An acidic helical surface poses a particular chemical problem: its carboxylates are well solvated, so a binder must compensate for the water it displaces while finding what nonpolar contact lies between them. Such a site occurs on the transcriptional repressor NrdR from an Actinomycetes bacterium, approached here with a nanobody. All structures and outcomes are computational predictions, and none has been confirmed by experiment.

The target sequence is: MHRFTTFERMDEVPLMITKTKGTRESFDRGKLISGVMAAAKGRPIDDDAVNALADSVEEELRLGGGGDVPSTRVGLAVLDRLRELDEVAYMRFASVYKNFDGAQDFQREAALLDKSPVS

The starting nanobody is: QVQLVESGGGLVQAGGSLTLSCVASGRISSTLIMGWFRQAPGKEREFVAAIGRLVGRTNYADSVKGRFTISRDDAKNTVYLQMNSLKPEETAVYYCAASLRFSRFLSESSVTYWGQGTQVTVSS

Here is the predicted structure of the unmutated complex.
Amino acid sequence: MHRFTTFERMDEVPLMITKTKGTRESFDRGKLISGVMAAAKGRPIDDDAVNALADSVEEELRLGGGGDVPSTRVGLAVLDRLRELDEVAYMRFASVYKNFDGAQDFQREAALLDKSPVS
Amino acid sequence: QVQLVESGGGLVQAGGSLTLSCVASGRISSTLIMGWFRQAPGKEREFVAAIGRLVGRTNYADSVKGRFTISRDDAKNTVYLQMNSLKPEETAVYYCAASLRFSRFLSESSVTYWGQGTQVTVSS
Repeated sequence: MHRFTTFERMDEVPLMITKTKGTRESFDRGKLISGVMAAAKGRPIDDDAVNALADSVEEELRLGGGGDVPSTRVGLAVLDRLRELDEVAYMRFASVYKNFDGAQDFQREAALLDKSPVS
Repeated sequence: QVQLVESGGGLVQAGGSLTLSCVASGRISSTLIMGWFRQAPGKEREFVAAIGRLVGRTNYADSVKGRFTISRDDAKNTVYLQMNSLKPEETAVYYCAASLRFSRFLSESSVTYWGQGTQVTVSS
């Protein structure tokens, strides 16, 4: 559990997610963290980093107007952060999120990671 | 939401030193990188320095490397910019900035939250 910020959010309106098939559900921070931790297994990414990533995603989605958020935006927001944090965790998360079907999908995704060599 | 408040600006002679502070409040755990930009009169706002929350990696504009140091104190939710060997051309309004994105170099377009700015004047 994150140390203190989640307790201070008891008054906030639930962030609602719309699935591609039209179903609505509330944003589930625990589910997001679990998915990221699975992708980060064995990587040098501690719990504080995963929690900070989750908080940043939630804040970005709330800044988008506070209405329903497409589930695709949630996955992309996670990938954007993992891209900079750990490329292996990124690839693992992307493989599940984008339903990779073979090695060709990994090659295409890896090429996208290499598009910004300036640092 | 995140609020950023800068302090420590003022007048200093060339060759002197100054420390800027930026106190963050609100949902500060959501910010993945914090840093400083500056804007001299008649110029575009430019990147100065950044520090990452998750990895703690620092990055500096070439013009300030070796003279400026960015650091943070997580207990105080504060980021510092220690500026040494100041030059008159570094006279500018210095802005604290925070991003919800993880990046080694803050671009102005990636900044989510800006402070109000603090004036630094370096006299010759």

Numbering runs sequentially along each chain and follows no antibody scheme. Substitutions always belong to the nanobody, and each round is made on, and compared with, the baseline, the best design so far.

In round 1, L54->N in CDR2 with Y113->T in CDR3 appears to impair predicted binding severely. L54 rests against target A49 and Y113 donates a hydrogen bond to target E59, whereas the variant cannot be placed reliably. Asparagine may be too polar for the first contact, or threonine too short for the second.

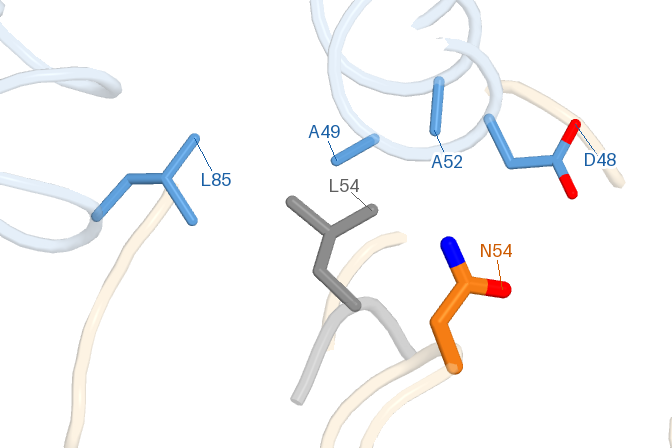
L54->N beside target A49, A52 and L85, with the old side chain gray, the new one orange and target residues blue. Dashes in these pictures mark polar contacts in a single prediction; a bond that most other predictions lack is treated as absent in the text.

Round 2 concerns L32->I in CDR1 with F102->I and Y113->V in CDR3, and modelled binding worsens sharply. Beforehand, L32 covers target A52 and S56, and F102 covers target E84 and L85; afterwards, no dependable complex forms. Valine cannot replace the tyrosine hydrogen bond, and β-branching may also spoil the packing.

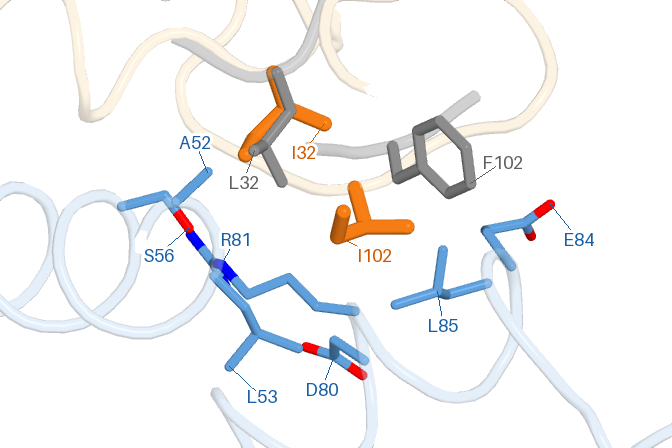
F102->I and L32->I with target A52, S56, E84 and L85.

The net result of S30->A in CDR1 and F102->L, in round 3, is improved predicted binding. A30 still lies against target D55 and E59, L102 retains target E84 and L85, and binder R27 gains a salt bridge to target D55. The smaller side chains may let the loops settle better, although their contributions cannot be separated. Both enter the baseline.

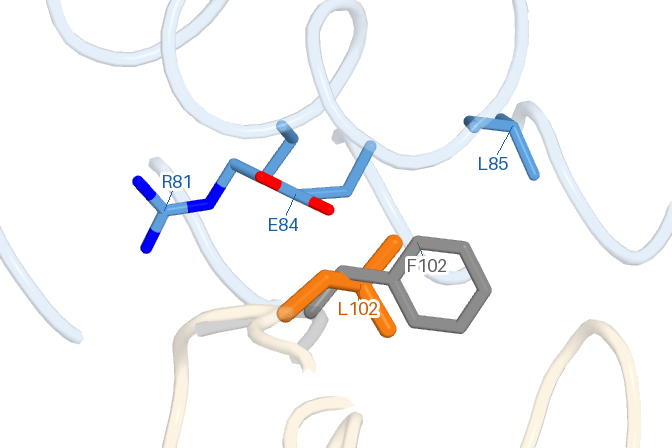
F102->L with target R81, E84 and L85.

In round 4, the expected effect of S29->M in CDR1 and R101->N in CDR3 is much weaker binding. S29 hydrogen-bonds to target D55 and R101 pairs with target E60, but the variant has no credible placement. Removing the hydroxyl and the charge plausibly leaves those carboxylates without partners.

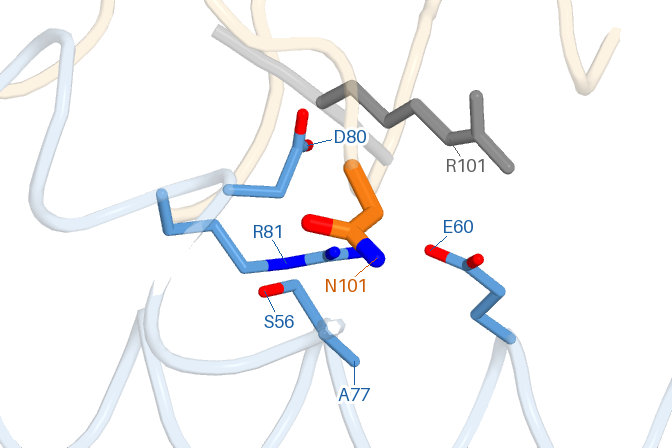
R101->N with target E60, D80 and R81.

In round 5, S103->G and R104->P in CDR3 appear to leave predicted binding about the same. Both original residues only graze target E84; glycine continues to do so, while proline meets target S119. This stretch seems peripheral and tolerant, and the baseline is unchanged.

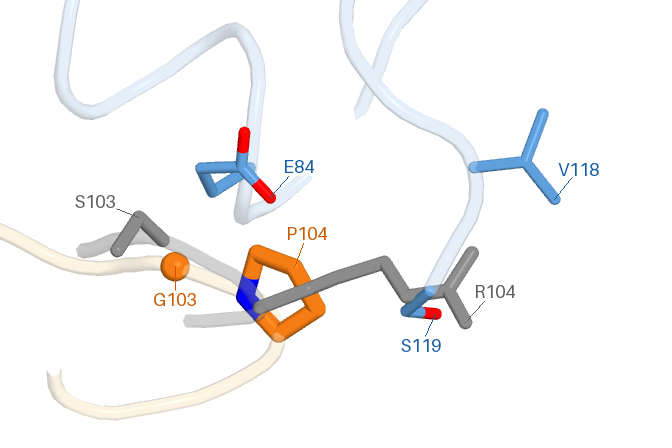
R104->P and S103->G with target E84, V118 and S119.

Round 6 combines R27->K, R101->K, L102->Q and Y113->M, and computed binding deteriorates greatly. R27, in CDR1, bridges target D55, E58 and E59 in the baseline, while the variant's position is unresolved. Lysine preserves charge without arginine's broad hydrogen-bonding group, glutamine brings polarity beside target L85, and methionine lacks the tyrosine hydroxyl. Any of these could be responsible.

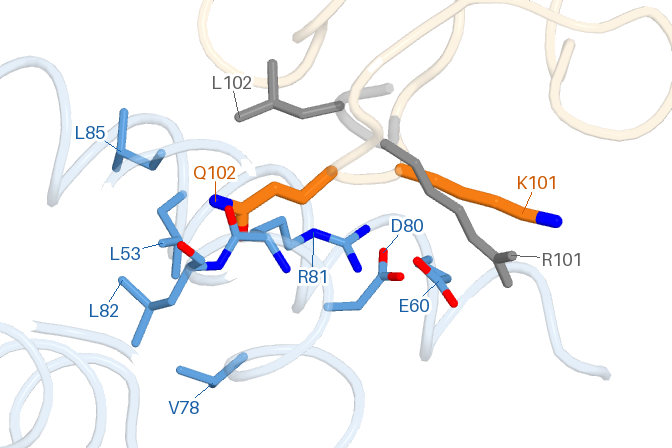
L102->Q and R101->K with target E60, D80, R81 and L85.

For R101->H, L102->A, R104->K and Y113->A, round 7 predicts far poorer binding. No convincing arrangement replaces the CDR3 contacts with target E59, E60, E84 and L85. A mostly neutral histidine is unlikely to sustain the salt bridge to target E60, and the alanines remove packing surface and a hydrogen-bond donor.

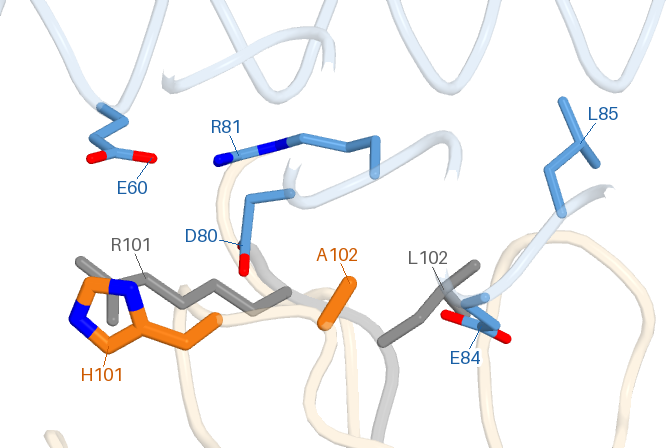
L102->A and R101->H with target E60, D80, E84 and L85.

In round 8, I28->T in CDR1 with R104->P and T112->V in CDR3 is expected to weaken binding substantially. T28 gains a hydrogen bond to target E59, P104 meets target P117, and V112 gives up a faint contact with target L63. The nanobody also shifts, breaking the links from its Q1 backbone to target E59, from R27 to target D55 and from L102 to target L85. The new bond apparently cannot repay these losses. Since proline is tolerated in round 5, suspicion falls more on the other substitutions.

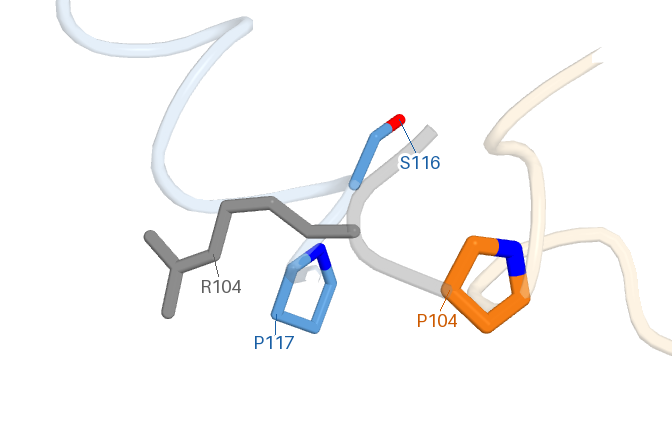
R104->P with target S116 and P117.

In round 9, the set R27->K, V55->Y and Y113->H appears to impair modelled binding greatly. K27 leaves target D55, E58 and E59 for target E12, and H113 exchanges the bond to target E59 for a glancing contact with target L63. In CDR2, Y55 packs against target L85 and hydrogen-bonds to its backbone, but binder L54 loses that leucine. Withdrawal from the acidic cluster probably outweighs the gains.

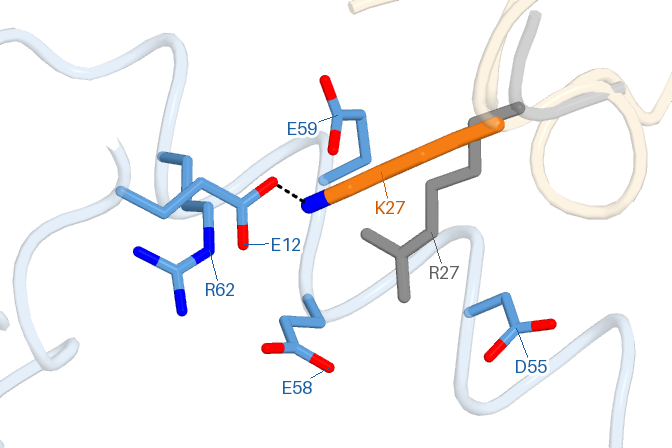
R27->K with target E12, D55, E58 and E59.

Round 10 introduces R27->H, A30->K, R101->K and R104->A, and predicted binding falls steeply. The variant finds no well-defined orientation. Histidine would largely remove the charge facing target D55, E58 and E59, while lysine, although complementary in charge, may be too large for the space A30 occupies.

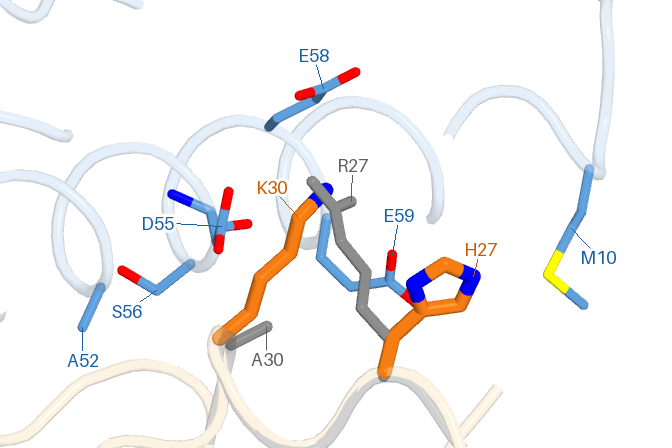
R27->H and A30->K with target D55, E58 and E59.

The computed result of S29->E, L32->F, V55->Y and L102->I, in round 11, is much poorer binding. Without a trustworthy complex, the causes remain inferences. Glutamate would set a negative charge against target D55, formerly the serine's partner, and phenylalanine may crowd target A52 and S56.

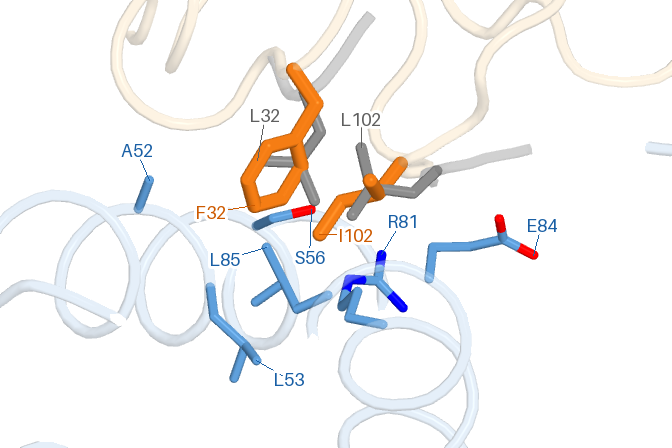
L32->F and L102->I with target A52, S56, E84 and L85.

In round 12, the expected effect of I28->T, A30->S, S103->G and F105->G is far weaker binding. The binding mode becomes uncertain. Binder F105 had leaned on target S119, and glycines at both 103 and 105 may make CDR3 too flexible. Serine at 30 is compatible with the starting complex, so that reversion seems an insufficient explanation.

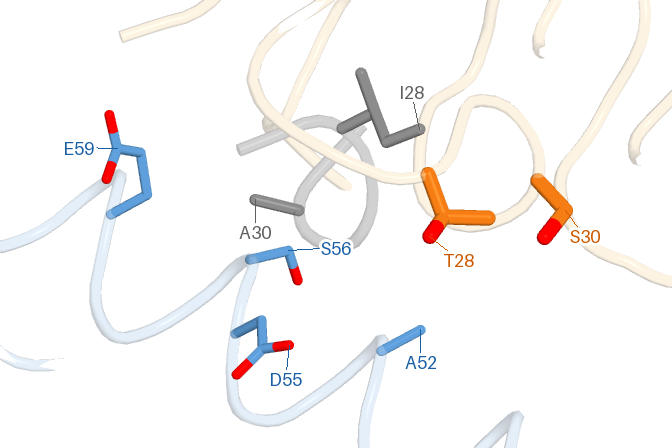
A30->S and I28->T with target D55, S56 and E59.

In round 13, L32->H, L100->Q, R104->I and F105->V appear to damage predicted binding severely. L100, in CDR3, lies across target E59 and E60 and bonds through its backbone to target R81; the variant has no reliable fit. Polar replacements for L100 and L32 may be costly to bury against the helical surface.

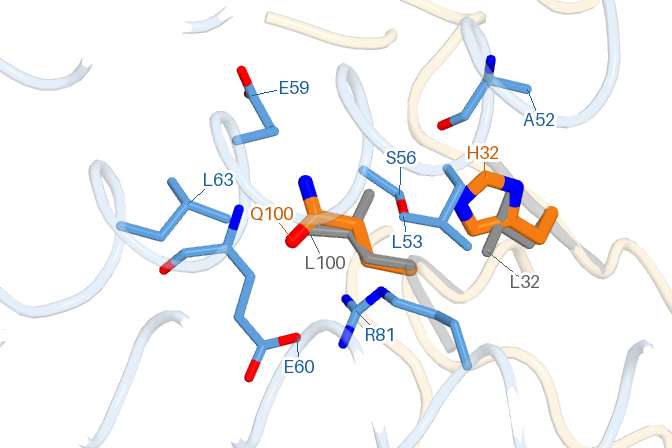
L100->Q and L32->H with target A52, S56, E59 and E60.

Round 14 brings S29->R, R104->H and Y113->R, and modelled binding worsens markedly. The new arginine at 29 forms a salt bridge with target D55 but approaches the target's own R29, while H104 hydrogen-bonds to target E84. Binder R113 and Q1 lose target E59, and binder R27 loses target D55 and E58. Extra positive charge thus seems unhelpful when existing pairings are disrupted.

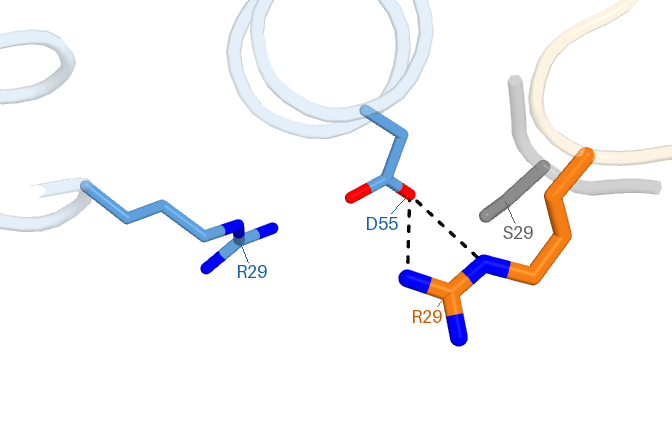
Binder S29->R with target R29 and D55.

Taken together, T31->V, V55->L and R104->P give improved predicted binding in round 15. Position 31 in CDR1 makes no persistent contact before or after, L55 brushes target E84 as well as L85, and P104 sits more firmly against target E84 than arginine does. Added packing or a stiffer loop may help, but these small changes identify no single cause. All three join the baseline.

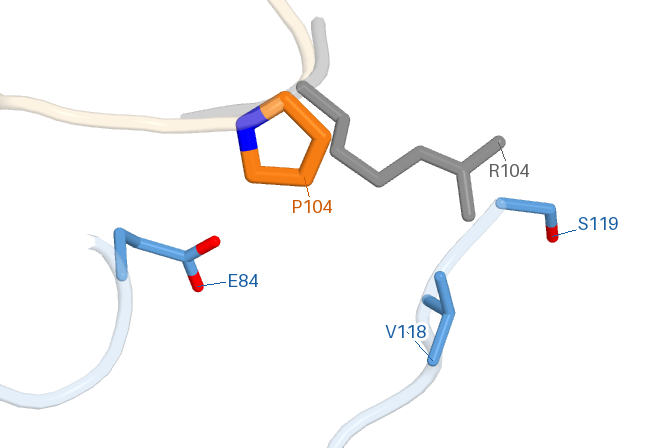
R104->P with target E84, V118 and S119.

In round 16, R27->E, L54->I and L100->S are expected to make binding much weaker. The variant cannot be positioned with confidence. Charge reversal would turn the salt bridge with target E59 into repulsion, serine would cover less of target E59 and E60, and isoleucine may fit differently against target A49 and L85.

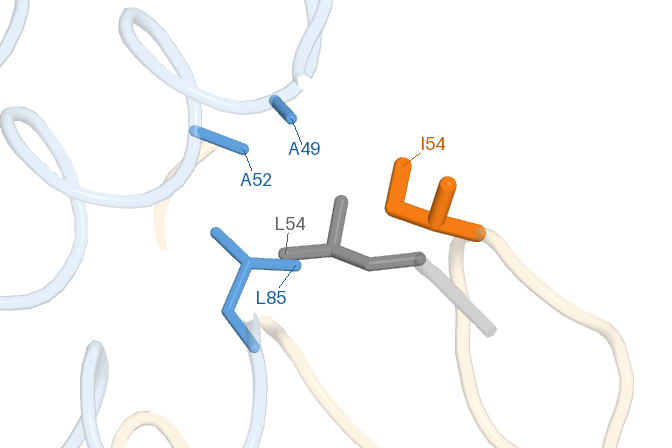
L54->I with target A49, A52 and L85.

In round 17, A30->G, L32->T, L100->P and S103->H appear to impair computed binding heavily. No clear complex emerges. Glycine and threonine reduce the nonpolar surface offered to the target helix between A52 and E59, and proline may distort the backbone that bonds to target R81.

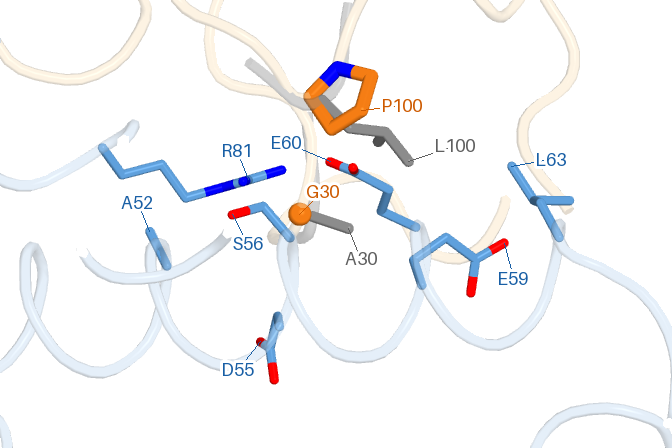
L100->P and A30->G with target D55, E59, E60 and R81.

Round 18 concerns I33->Q in CDR1 with S103->G, F105->Q and S107->P in CDR3, and predicted binding improves. Positions 33, 105 and 107 have no lasting target contact in either design, and 103 still only skims target E84. Binder L102 gains packing against target R81 as P104 loses it against target E84. The contacts do not explain the gain, which may reflect loop conformation. All four substitutions are retained.

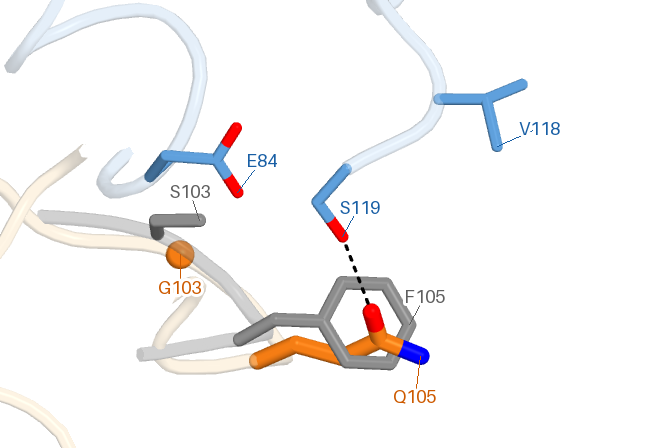
S103->G and F105->Q with target E84, V118 and S119.

The round 18 design is the best overall and is predicted to bind far better than the start, with a confidently modelled interface. It carries S30->A, T31->V, I33->Q, V55->L, F102->L, S103->G, R104->P, F105->Q and S107->P.

Its sequence is: QVQLVESGGGLVQAGGSLTLSCVASGRISAVLQMGWFRQAPGKEREFVAAIGRLLGRTNYADSVKGRFTISRDDAKNTVYLQMNSLKPEETAVYYCAASLRLGPQLPESSVTYWGQGTQVTVSS

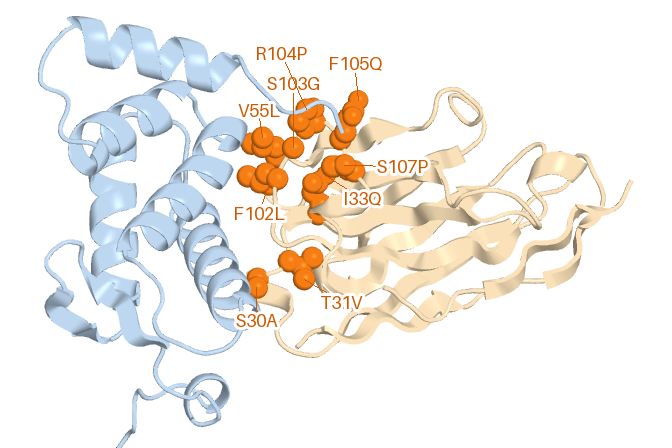
The whole final complex, with the target pale blue, the binder pale orange and side chains that differ from the start as orange spheres.

The predictions favor a binder that meets this target's carboxylates with precisely placed partners: arginine at 27 for target D55, E58 and E59, arginine at 101 for target E60 and D80, serine at 29 for target D55, and tyrosine at 113 for target E59. Among these they favor aliphatic packing, with a small alanine at 30, leucines at 32 and 100 along the acidic helix, and leucines at 54, 55 and 102 around target L85. Because substitutions always come in groups, each positional preference is an inference. The predictions disfavor combinations that replace the polar anchors, even conservatively, put polar or β-branched residues at 32, 54, 100 or 102, or add charge at the expense of established pairs. Room for variation lies mainly at the margins, at binder positions 31, 33, 103 to 105 and 107.